The target is a DUF3168 domain-containing protein from Hyphomicrobiales.

Target sequence: MIAALELQAAVVAHLLADADLAALVGDRIHDSAPRAAAFPSVTFGETGQADWSSDNEAGGEVRLSLHVWSRGVGKREAWTVIGHLMRLLHDAPLSLEAHALVLLRVTFAEVRLDPDGLTEHGVVRVAALVED

Starting nanobody, numbered sequentially along the chain: EVQLVESGGGLVQPGGSLRLSCAASGFRFEYADMSWVRQAPGKGLEWIGRISYSGTTKYNPSLKSLVTISRDNSKNTLYLQMNSLRAEDTATYYCATGSSESFIDRMDYWGQGTTVTVSS

Folding the sequences together gives this model.
């Protein structure tokens, strides 16, 4: 039914299957943000289907935000997790049931120190084109 | 460490059937899309089909009536059922992580393969 929900489920499974990412974050890939006590971890931020699907002709555009939380030394751990996310998500051939995935790409990545002075916060933005 | 180990290959007569297995370990199999790929002697890789983490299958159109892919997540095992085998199906059969013919070069993990020979 909802392309955004289907895409997020496929992304979650794809990330959980990867041994290299699991070596860093384990299964700490969370759909909604529990107060993450263990680091590093990945959470989904704003995840939804853009209501402007008419710009993509016969389908829609889905945007996902992924957040990386790290308390390693400096920004290296967060960027390492992001590197795996980019490897796993850019042009990923994910299987969707009700939709066809046309394109999946990473459009933005950054790491900033949170105001708490302790947590490096990574953001990865992903865009998908899907057809009905 | 990730391991994929195929089994079940061997000699079979034309018209026969064979079921191949792929035992997986070292990763969360239940979340992985899995493919079968084959390589006939002296030929390139041919994608047979995939089964997604949720169990949805997609097949190479030229093989679709001859093969069935299934999985048993409780045993971390992927299966390929082949029927009505012909001499041209003689090949080494591989299981691999990945979901699409278009991304065969991006399948991160491959088994060693099991050889099927279809011969009178």
């Amino acid at each position: 039914m909802i392309a955004a929900l289907e895409l997020q489920a496929a992304v979650v499974a794809h990330l959980l299957a990867d041994a290299d990412l699991a070596a860093l974050v384990g299964d700490r890939i969370h759909d909604s943000a529990p107060r993450a006590a263990a680091f590093p971890s990945v959470t989904f931020g704003e995840t939804g289907q853009a209501d402007w699907s008419s710009d993509n002709e016969a389908g829609g555009e889905v945007r996902l935000s992924l957040h990386v939380w790290s308390r390693g030394v400096g920004k290296r751990e967060a960027w390492t997790v992001i590197g795996h996310l980019m490897r796993l998500l850019h042009d990923a051939p994910l299987s969707l049931e009700a939709h066809a995935l046309v394109l999946l790409r990473v459009t933005f990545a950054e790491v900033r120190l949170d105001p708490d002075g302790l947590t490096e916060h990574g953001v990865v933005r992903v865009a998908a084109l899907v057809e009905d | 460490e990730v391991q994929l180990v195929e089994s079940g290959g061997g000699l079979v007569q034309p018209g026969g059937s064979l079921r191949l297995s792929c035992a997986a370990s070292g990763f969360r199999f239940e979340y992985a899309d899995m493919s079968w790929v084959r390589q006939a002697p002296g030929k390139g890789l041919e994608w047979i089909g995939r089964i997604s983490y949720s169990g949805t299958t997609k097949y190479n159109p030229s093989l679709k009536s001859l093969v069935t892919i299934s999985r048993d997540n409780s045993k971390n095992t992927l299966y390929l059922q082949m029927n009505s085998l012909r001499a041209e199906d003689t090949a080494t059969y591989y299981c691999a992580t990945g979901s699409s013919e278009s991304f065969i070069d991006r399948m991160d993990y491959w088994g060693q393969g099991t050889t099927v020979t279809v011969s009178s």

All structures and outcomes here are computed predictions, and none comes from a measurement.

## Step 1: Ala32Tyr/Arg106Ser

Ala32Tyr/Arg106Ser is predicted to bind worse than the starting design, which remains the baseline. In CDR3, the binder's Arg106 hydrogen bonds to the backbone of target His90 and Asp91, while Ala32 in CDR1 only grazes target Ala17. The variant cannot be placed reliably on the target. Serine may be too short to make those bonds, or tyrosine too large for its site.

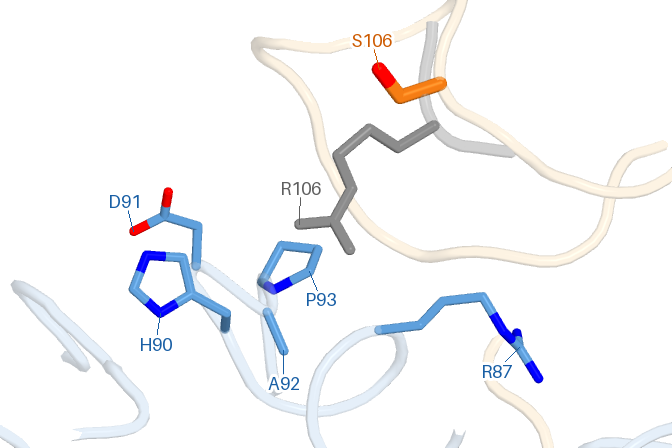
Arg106Ser overlaid on the baseline pose, with the old side chain gray, the new one orange, and target residues including His90, Asp91 and Pro93 blue. These views use one predicted model apiece and draw its polar contacts as dashes; only those that persist from model to model count as bonds in the text.

## Step 2: Ser52Gln

Ser52Gln is expected to reduce affinity. Ser52 in CDR2 makes only marginal contact with target Ser95, and with glutamine no clear binding mode emerges. There is little contact to lose, so the longer side chain may simply lack room.

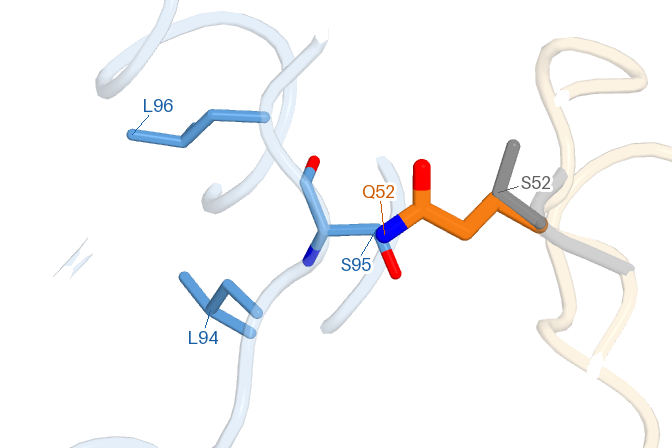
Ser52Gln overlaid on the baseline pose, beside target Leu94, Ser95 and Leu96.

## Step 3: Arg106His/Tyr109Arg

Arg106His/Tyr109Arg comes out ahead in the prediction and becomes the baseline. In CDR3, His106 keeps the hydrogen bond to the backbone of target Asp91, loses the one to His90, and rests against Pro93. The binder's Tyr109 has no steady partner, whereas Arg109 forms a salt bridge with target Asp20. That new charge pair is a plausible source of the gain, though neither swap is tested alone.

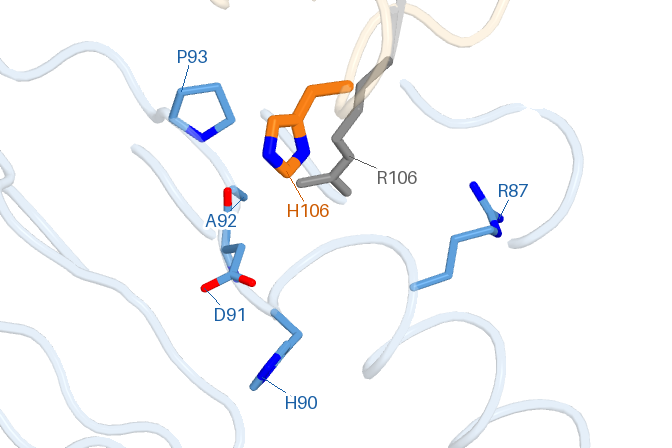
Arg106His with target His90, Asp91 and Pro93.

## Step 4: Arg28Lys/Asp108Arg

The predicted effect of Arg28Lys/Asp108Arg is strongly negative. In the baseline, Arg28 in CDR1 lies against target Leu16, and Asp108 in CDR3 sits near the like charge of target Asp18. Reversing the binder's charge there looks attractive, yet the variant has no dependable placement. The contacts do not reveal which swap is responsible.

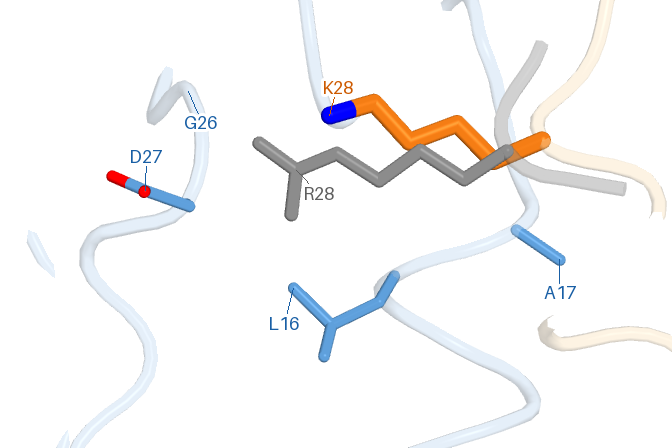
Arg28Lys with target Leu16, Ala17, Gly26 and Asp27.

## Step 5: Arg50Leu/Tyr53Asp

Arg50Leu/Tyr53Asp falls far behind in the prediction. Both positions are in CDR2, where Arg50 brushes target Ser95 and Tyr53 covers Ala10 and Ala13 on a target helix. How the variant would sit is unclear. Aspartate is costly to bury against nonpolar alanines, which could explain the result, but losing the arginine may also matter.

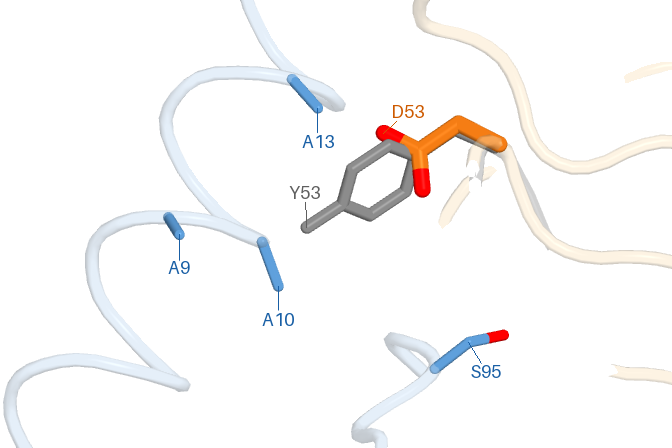
Tyr53Asp overlaid on the baseline pose, near target Ala9, Ala10 and Ala13.

## Step 6: Tyr53His/His106Arg

Tyr53His/His106Arg is expected to enhance affinity, and the baseline now differs from the start by Tyr53His/Tyr109Arg. The smaller ring of the binder's His53 stays against target Ala13 but gives up Ala10. The restored Arg106 leans on target Asp91, without the histidine's hydrogen bond or its contact with target Pro93.

Contacts also shift elsewhere. The binder's Arg28 gains a salt bridge with target Asp27, Thr56 settles against target Glu97, and the bond from Ser99 to target Pro93 becomes backbone to backbone. The binder's Asp33 loses its hydrogen bond to target Ser95. The benefit may lie in this wider adjustment.

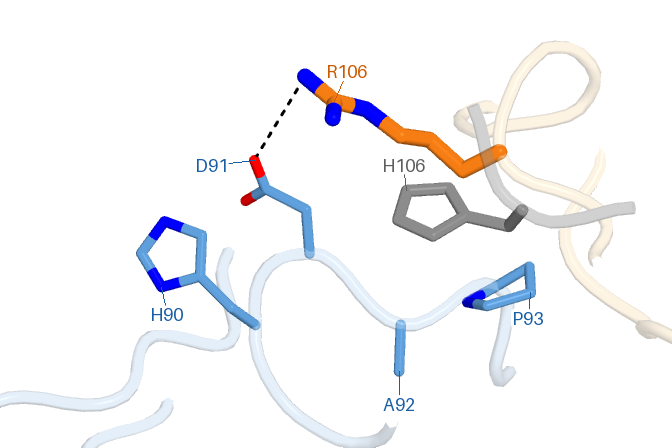
His106Arg with target His90, Asp91 and Pro93.

## Step 7: Tyr31Thr

Tyr31Thr is predicted to bind far worse. Tyr31 in CDR1 lies across Leu16 and Ala17 of the target helix, and with threonine the binder finds no convincing position. As a single swap, this points directly to position 31. A short, branched side chain probably cannot cover the nonpolar surface that the ring does.

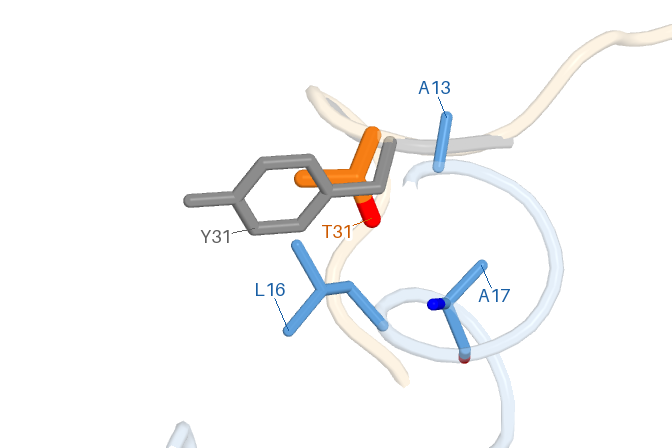
Tyr31Thr overlaid on the baseline pose, against target Ala13, Leu16 and Ala17.

## Step 8: Ser99Gly/Ser102Arg

The predicted effect of Ser99Gly/Ser102Arg is positive, and both CDR3 swaps join the baseline. The binder's Ser102 has no lasting contact, but Arg102 lies along target Val102 and forms a salt bridge with target Glu131. Arginine suits such a site because it has a hydrocarbon stem and a charged tip.

The binder's Ser99 hydrogen bonds to target Pro93 and Ser95, whereas Gly99 bonds only to Ser95, through its own backbone. Its neighbor Ser100 lets go of target Pro93 and Leu94. In CDR1, Arg28 gains a backbone bond with target Ala17 and packing against Ala17 and Ala22. The new arginine may drive the gain, but glycine's flexibility could contribute.

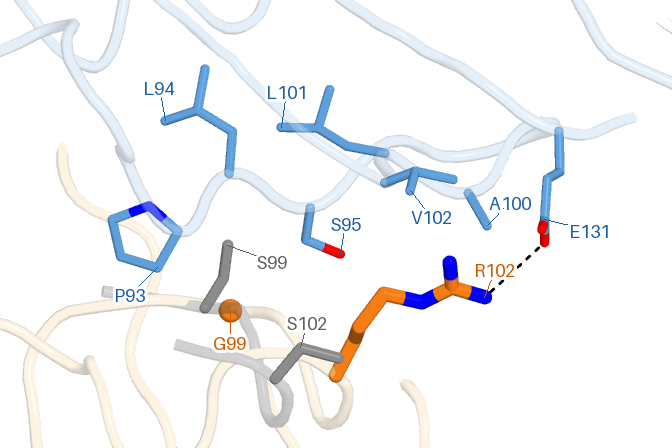
Ser99Gly/Ser102Arg with target Pro93, Ser95, Val102 and Glu131.

## Step 9: Tyr31Ile/Phe103Met

Tyr31Ile/Phe103Met is expected to hurt badly. The baseline sets Tyr31 against target Leu16 and Ala17, and Phe103 of CDR3 against target Pro93, Leu101 and Val102. Both replacements are nonpolar, yet no reliable complex is predicted, suggesting that ring shape matters as well as hydrophobicity. Given step 7, losing Tyr31 could be enough by itself.

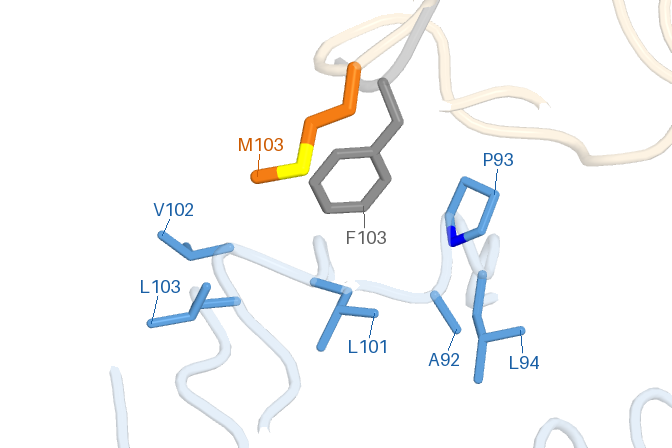
Phe103Met overlaid on the baseline pose, among target Pro93, Leu101 and Val102.

## Step 10: Arg28Leu/Arg102Val

A large drop in affinity is predicted for Arg28Leu/Arg102Val. The binder's Arg28 hydrogen bonds to the backbone of target Leu16 and Ala17, touches Ala17 and Ala22, and pairs with Asp27. Its Arg102 pairs with target Glu131. The variant's position is uncertain, but leucine and valine cannot form either salt bridge, which is a likely cost.

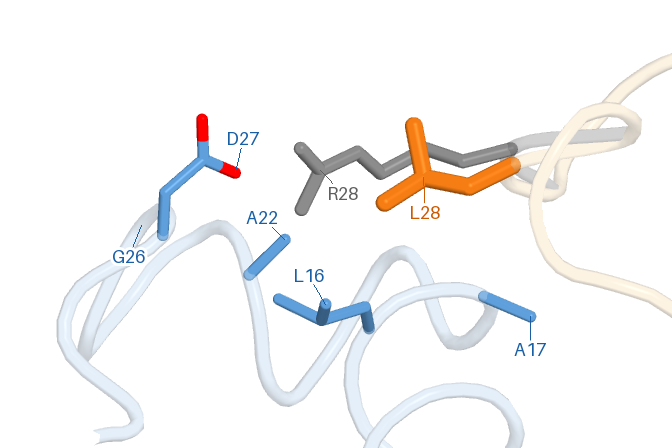
Arg28Leu overlaid on the baseline pose, near target Leu16, Ala17, Ala22 and Asp27.

## Step 11: Ala32Tyr/Phe103Tyr

Ala32Tyr/Phe103Tyr comes out far behind in the prediction, with no well-defined binding mode. At binder position 103, tyrosine would bring a hydroxyl to the nonpolar patch of target Pro93, Leu101 and Val102. At position 32 it adds bulk where alanine just reaches target Ala17. Ala32Tyr also appears in step 1, so it is a suspect, but neither step isolates it.

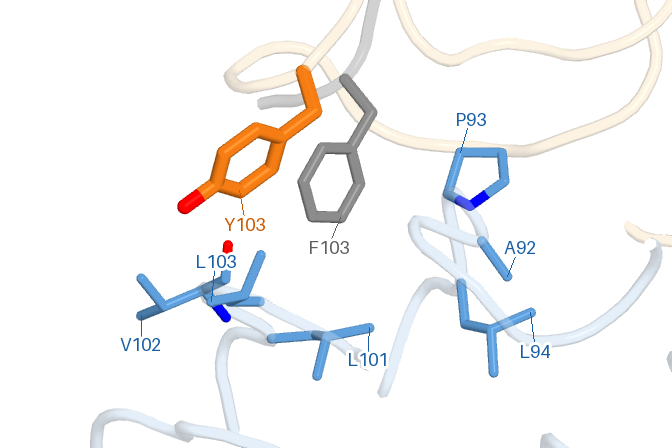
Phe103Tyr overlaid on the baseline pose, among target Pro93, Leu101 and Val102.

## Step 12: Arg50Lys/Gly99His

Arg50Lys/Gly99His is predicted to bind much worse. The binder's Lys50 keeps a hydrogen bond to target Ser95 and presses against it, but lacks arginine's salt bridge with target Glu97. His99 preserves glycine's backbone bond to target Ser95. Nearby in CDR3, Ser100 loses its packing against target Ser95, and Arg102 against target Val102. Histidine may distort the loop, although these modest changes do not fully explain so large a drop.

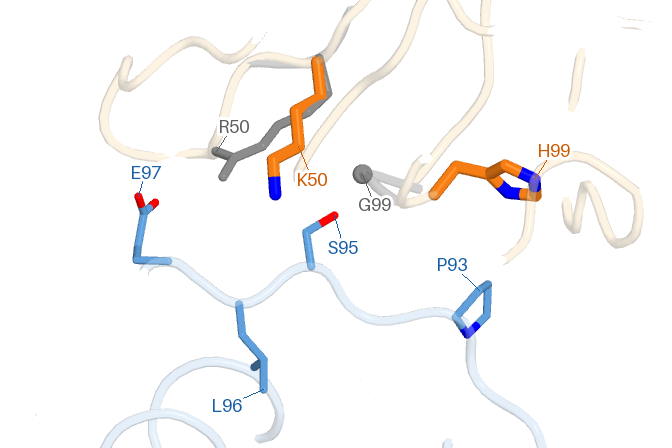
Arg50Lys/Gly99His with target Pro93, Ser95, Leu96 and Glu97.

## Step 13: Arg28Ile/Arg102Tyr

Arg28Ile/Arg102Tyr is expected to reduce affinity sharply. It removes the same arginines as step 10, the partners of target Asp27 and Glu131, and again the binder's placement is unresolved. Isoleucine and tyrosine offer surface for packing, but apparently this cannot replace what one or both arginines supply.

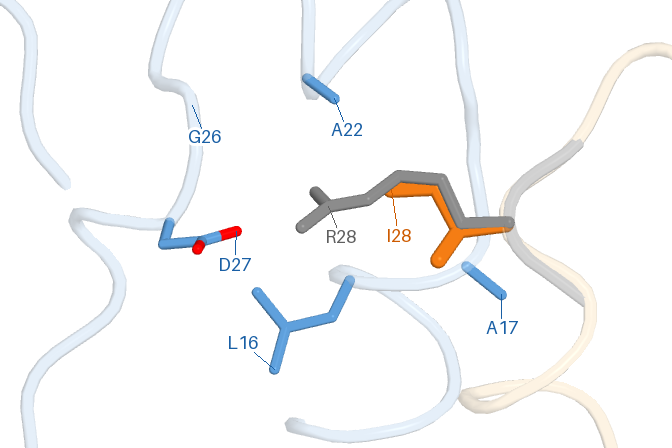
Arg28Ile overlaid on the baseline pose, near target Leu16, Ala17 and Asp27.

## Step 14: Ser100Asn

Ser100Asn is predicted to bind better and enters the baseline. In CDR3, Ser100 simply rests against target Ser95. Asn100 instead sits against target Pro93, bonds with it backbone to backbone, and hydrogen bonds to the backbone of target Leu94 and Leu101. Asparagine reaches farther than serine, and its amide both donates and accepts hydrogen bonds, which probably suits this exposed main chain.

The binder's Asp33 also gains hydrogen bonds to target Ser95, and Arg50 now lies against that residue. The swap comes out ahead even though Arg50 loses its salt bridge with target Glu97, Gly99 its bond to target Ser95, and Arg28 its contact with target Ala22.

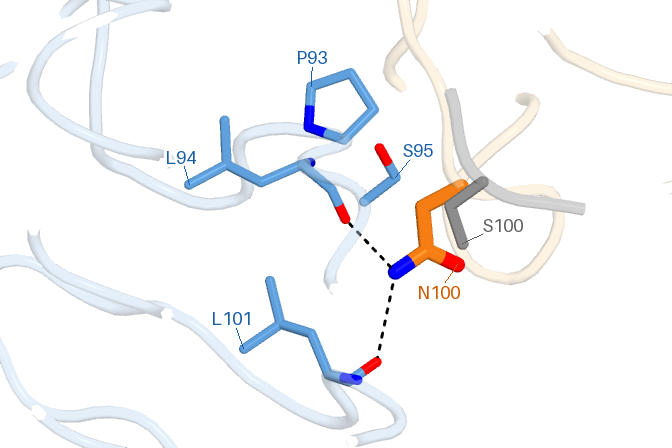
Ser100Asn with target Pro93, Leu94, Ser95 and Leu101.

## Step 15: Ser52Lys/Ser54Lys

For Ser52Lys/Ser54Lys, the predicted effect is strongly negative. Both CDR2 serines lightly contact target Glu97, and Ser52 also skims target Ser95. Lysines might seem natural partners for the glutamate, but the variant yields no trustworthy complex. Crowding would fit both this result and step 2, and repulsion near the binder's Arg50 is also possible.

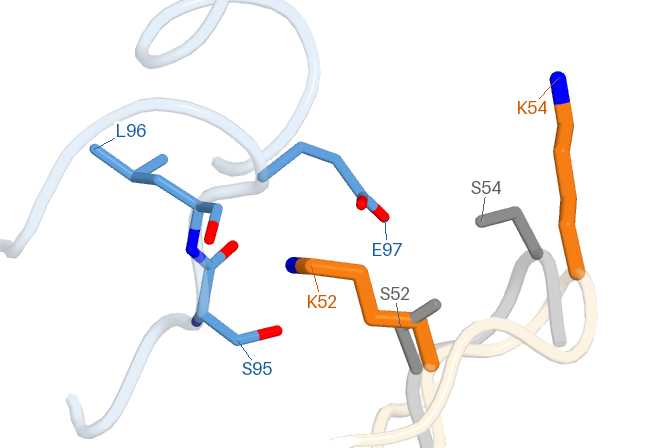
Ser52Lys/Ser54Lys overlaid on the baseline pose, beside target Ser95, Leu96 and Glu97.

## Step 16: Arg28Val

Arg28Val lands far behind in the prediction, with no settled position on the target. Valine's side chain can neither pair with target Asp27 nor hydrogen bond to the backbone of target Leu16. This single swap isolates the binder's Arg28. Along with the paired leucine, isoleucine and lysine swaps, it suggests a need for arginine's reach and guanidinium group, perhaps beyond charge alone.

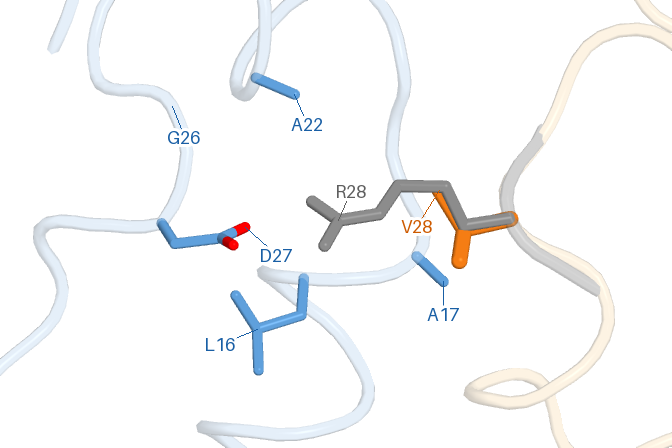
Arg28Val overlaid on the baseline pose, near target Leu16, Ala17 and Asp27.

## Step 17: Tyr31Arg

Tyr31Arg is expected to hurt severely. The baseline's Tyr31 spans target Ala13, Leu16 and Ala17, and the arginine variant cannot be positioned with confidence. Arginine has length, but it would bring a charge to a nonpolar patch. Like threonine and isoleucine, it lacks the aromatic ring this site appears to prefer.

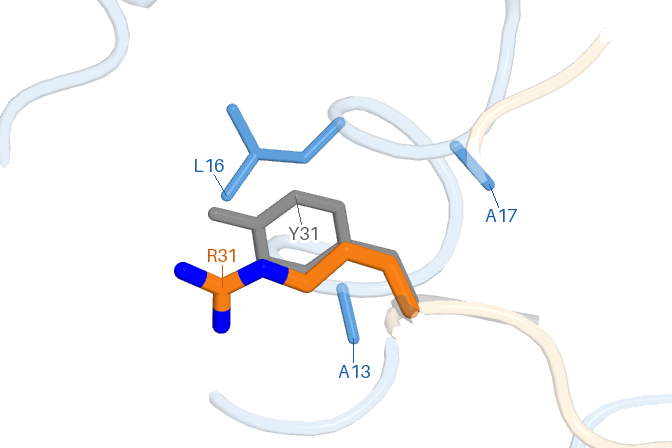
Tyr31Arg overlaid on the baseline pose, against target Ala13, Leu16 and Ala17.

## What the predictions favor

The best design of the series is the baseline from step 14, carrying Tyr53His/Ser99Gly/Ser100Asn/Ser102Arg/Tyr109Arg. It is predicted to bind far better than the start, with moderate confidence in the modelled interface.

Its sequence: EVQLVESGGGLVQPGGSLRLSCAASGFRFEYADMSWVRQAPGKGLEWIGRISHSGTTKYNPSLKSLVTISRDNSKNTLYLQMNSLRAEDTATYYCATGGNERFIDRMDRWGQGTTVTVSS

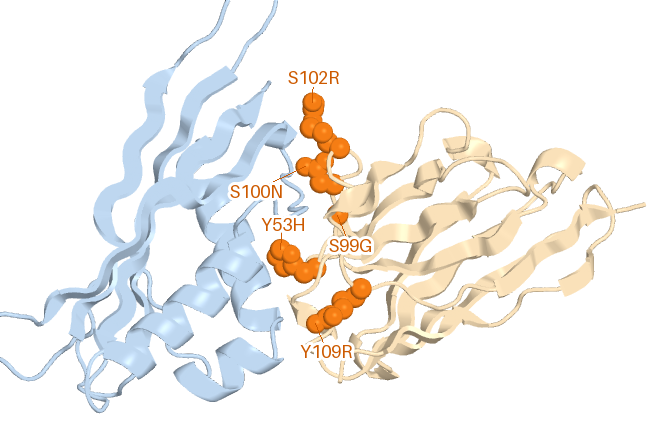
The whole final complex, with the target pale blue, the binder pale orange, and side chains that differ from the start as orange spheres.

The predictions favor a binder that holds both the target helix around Ala13 to Ala17 and the loop and strand from Asp91 to Leu103. Single swaps give the clearest support to three binder residues: an aromatic Tyr31 on the nonpolar helix face, a long, charged Arg28 reaching target Asp27, and Asn100, an amide residue that bonds to the target's backbone.

Other preferences rest on paired swaps and modelled contacts. In CDR3, they point to a nonpolar ring at 103 against target Pro93, Leu101 and Val102, a small residue at 99, and arginines at 102 and 106 facing target Glu131 and Asp91. Histidine is also tolerated at 106. The binder's Arg109 is retained, though its salt bridge is not among the final contacts. Elsewhere on the binder, a ring at 53 covers target Ala13, while polar Asp33 and Thr56 hydrogen bond to target Ser95 and Glu97, respectively.

The predictions disfavor replacing the binder's Arg28 or Tyr31, or enlarging Ser52. With less certainty, they also argue against bulk at 32, 54 or 99, an acid at 53, and replacing Arg50, Arg102 or Phe103. A nearby target acid is not reason enough to add a positive charge, since the side chain probably also needs room and a suitable direction of approach.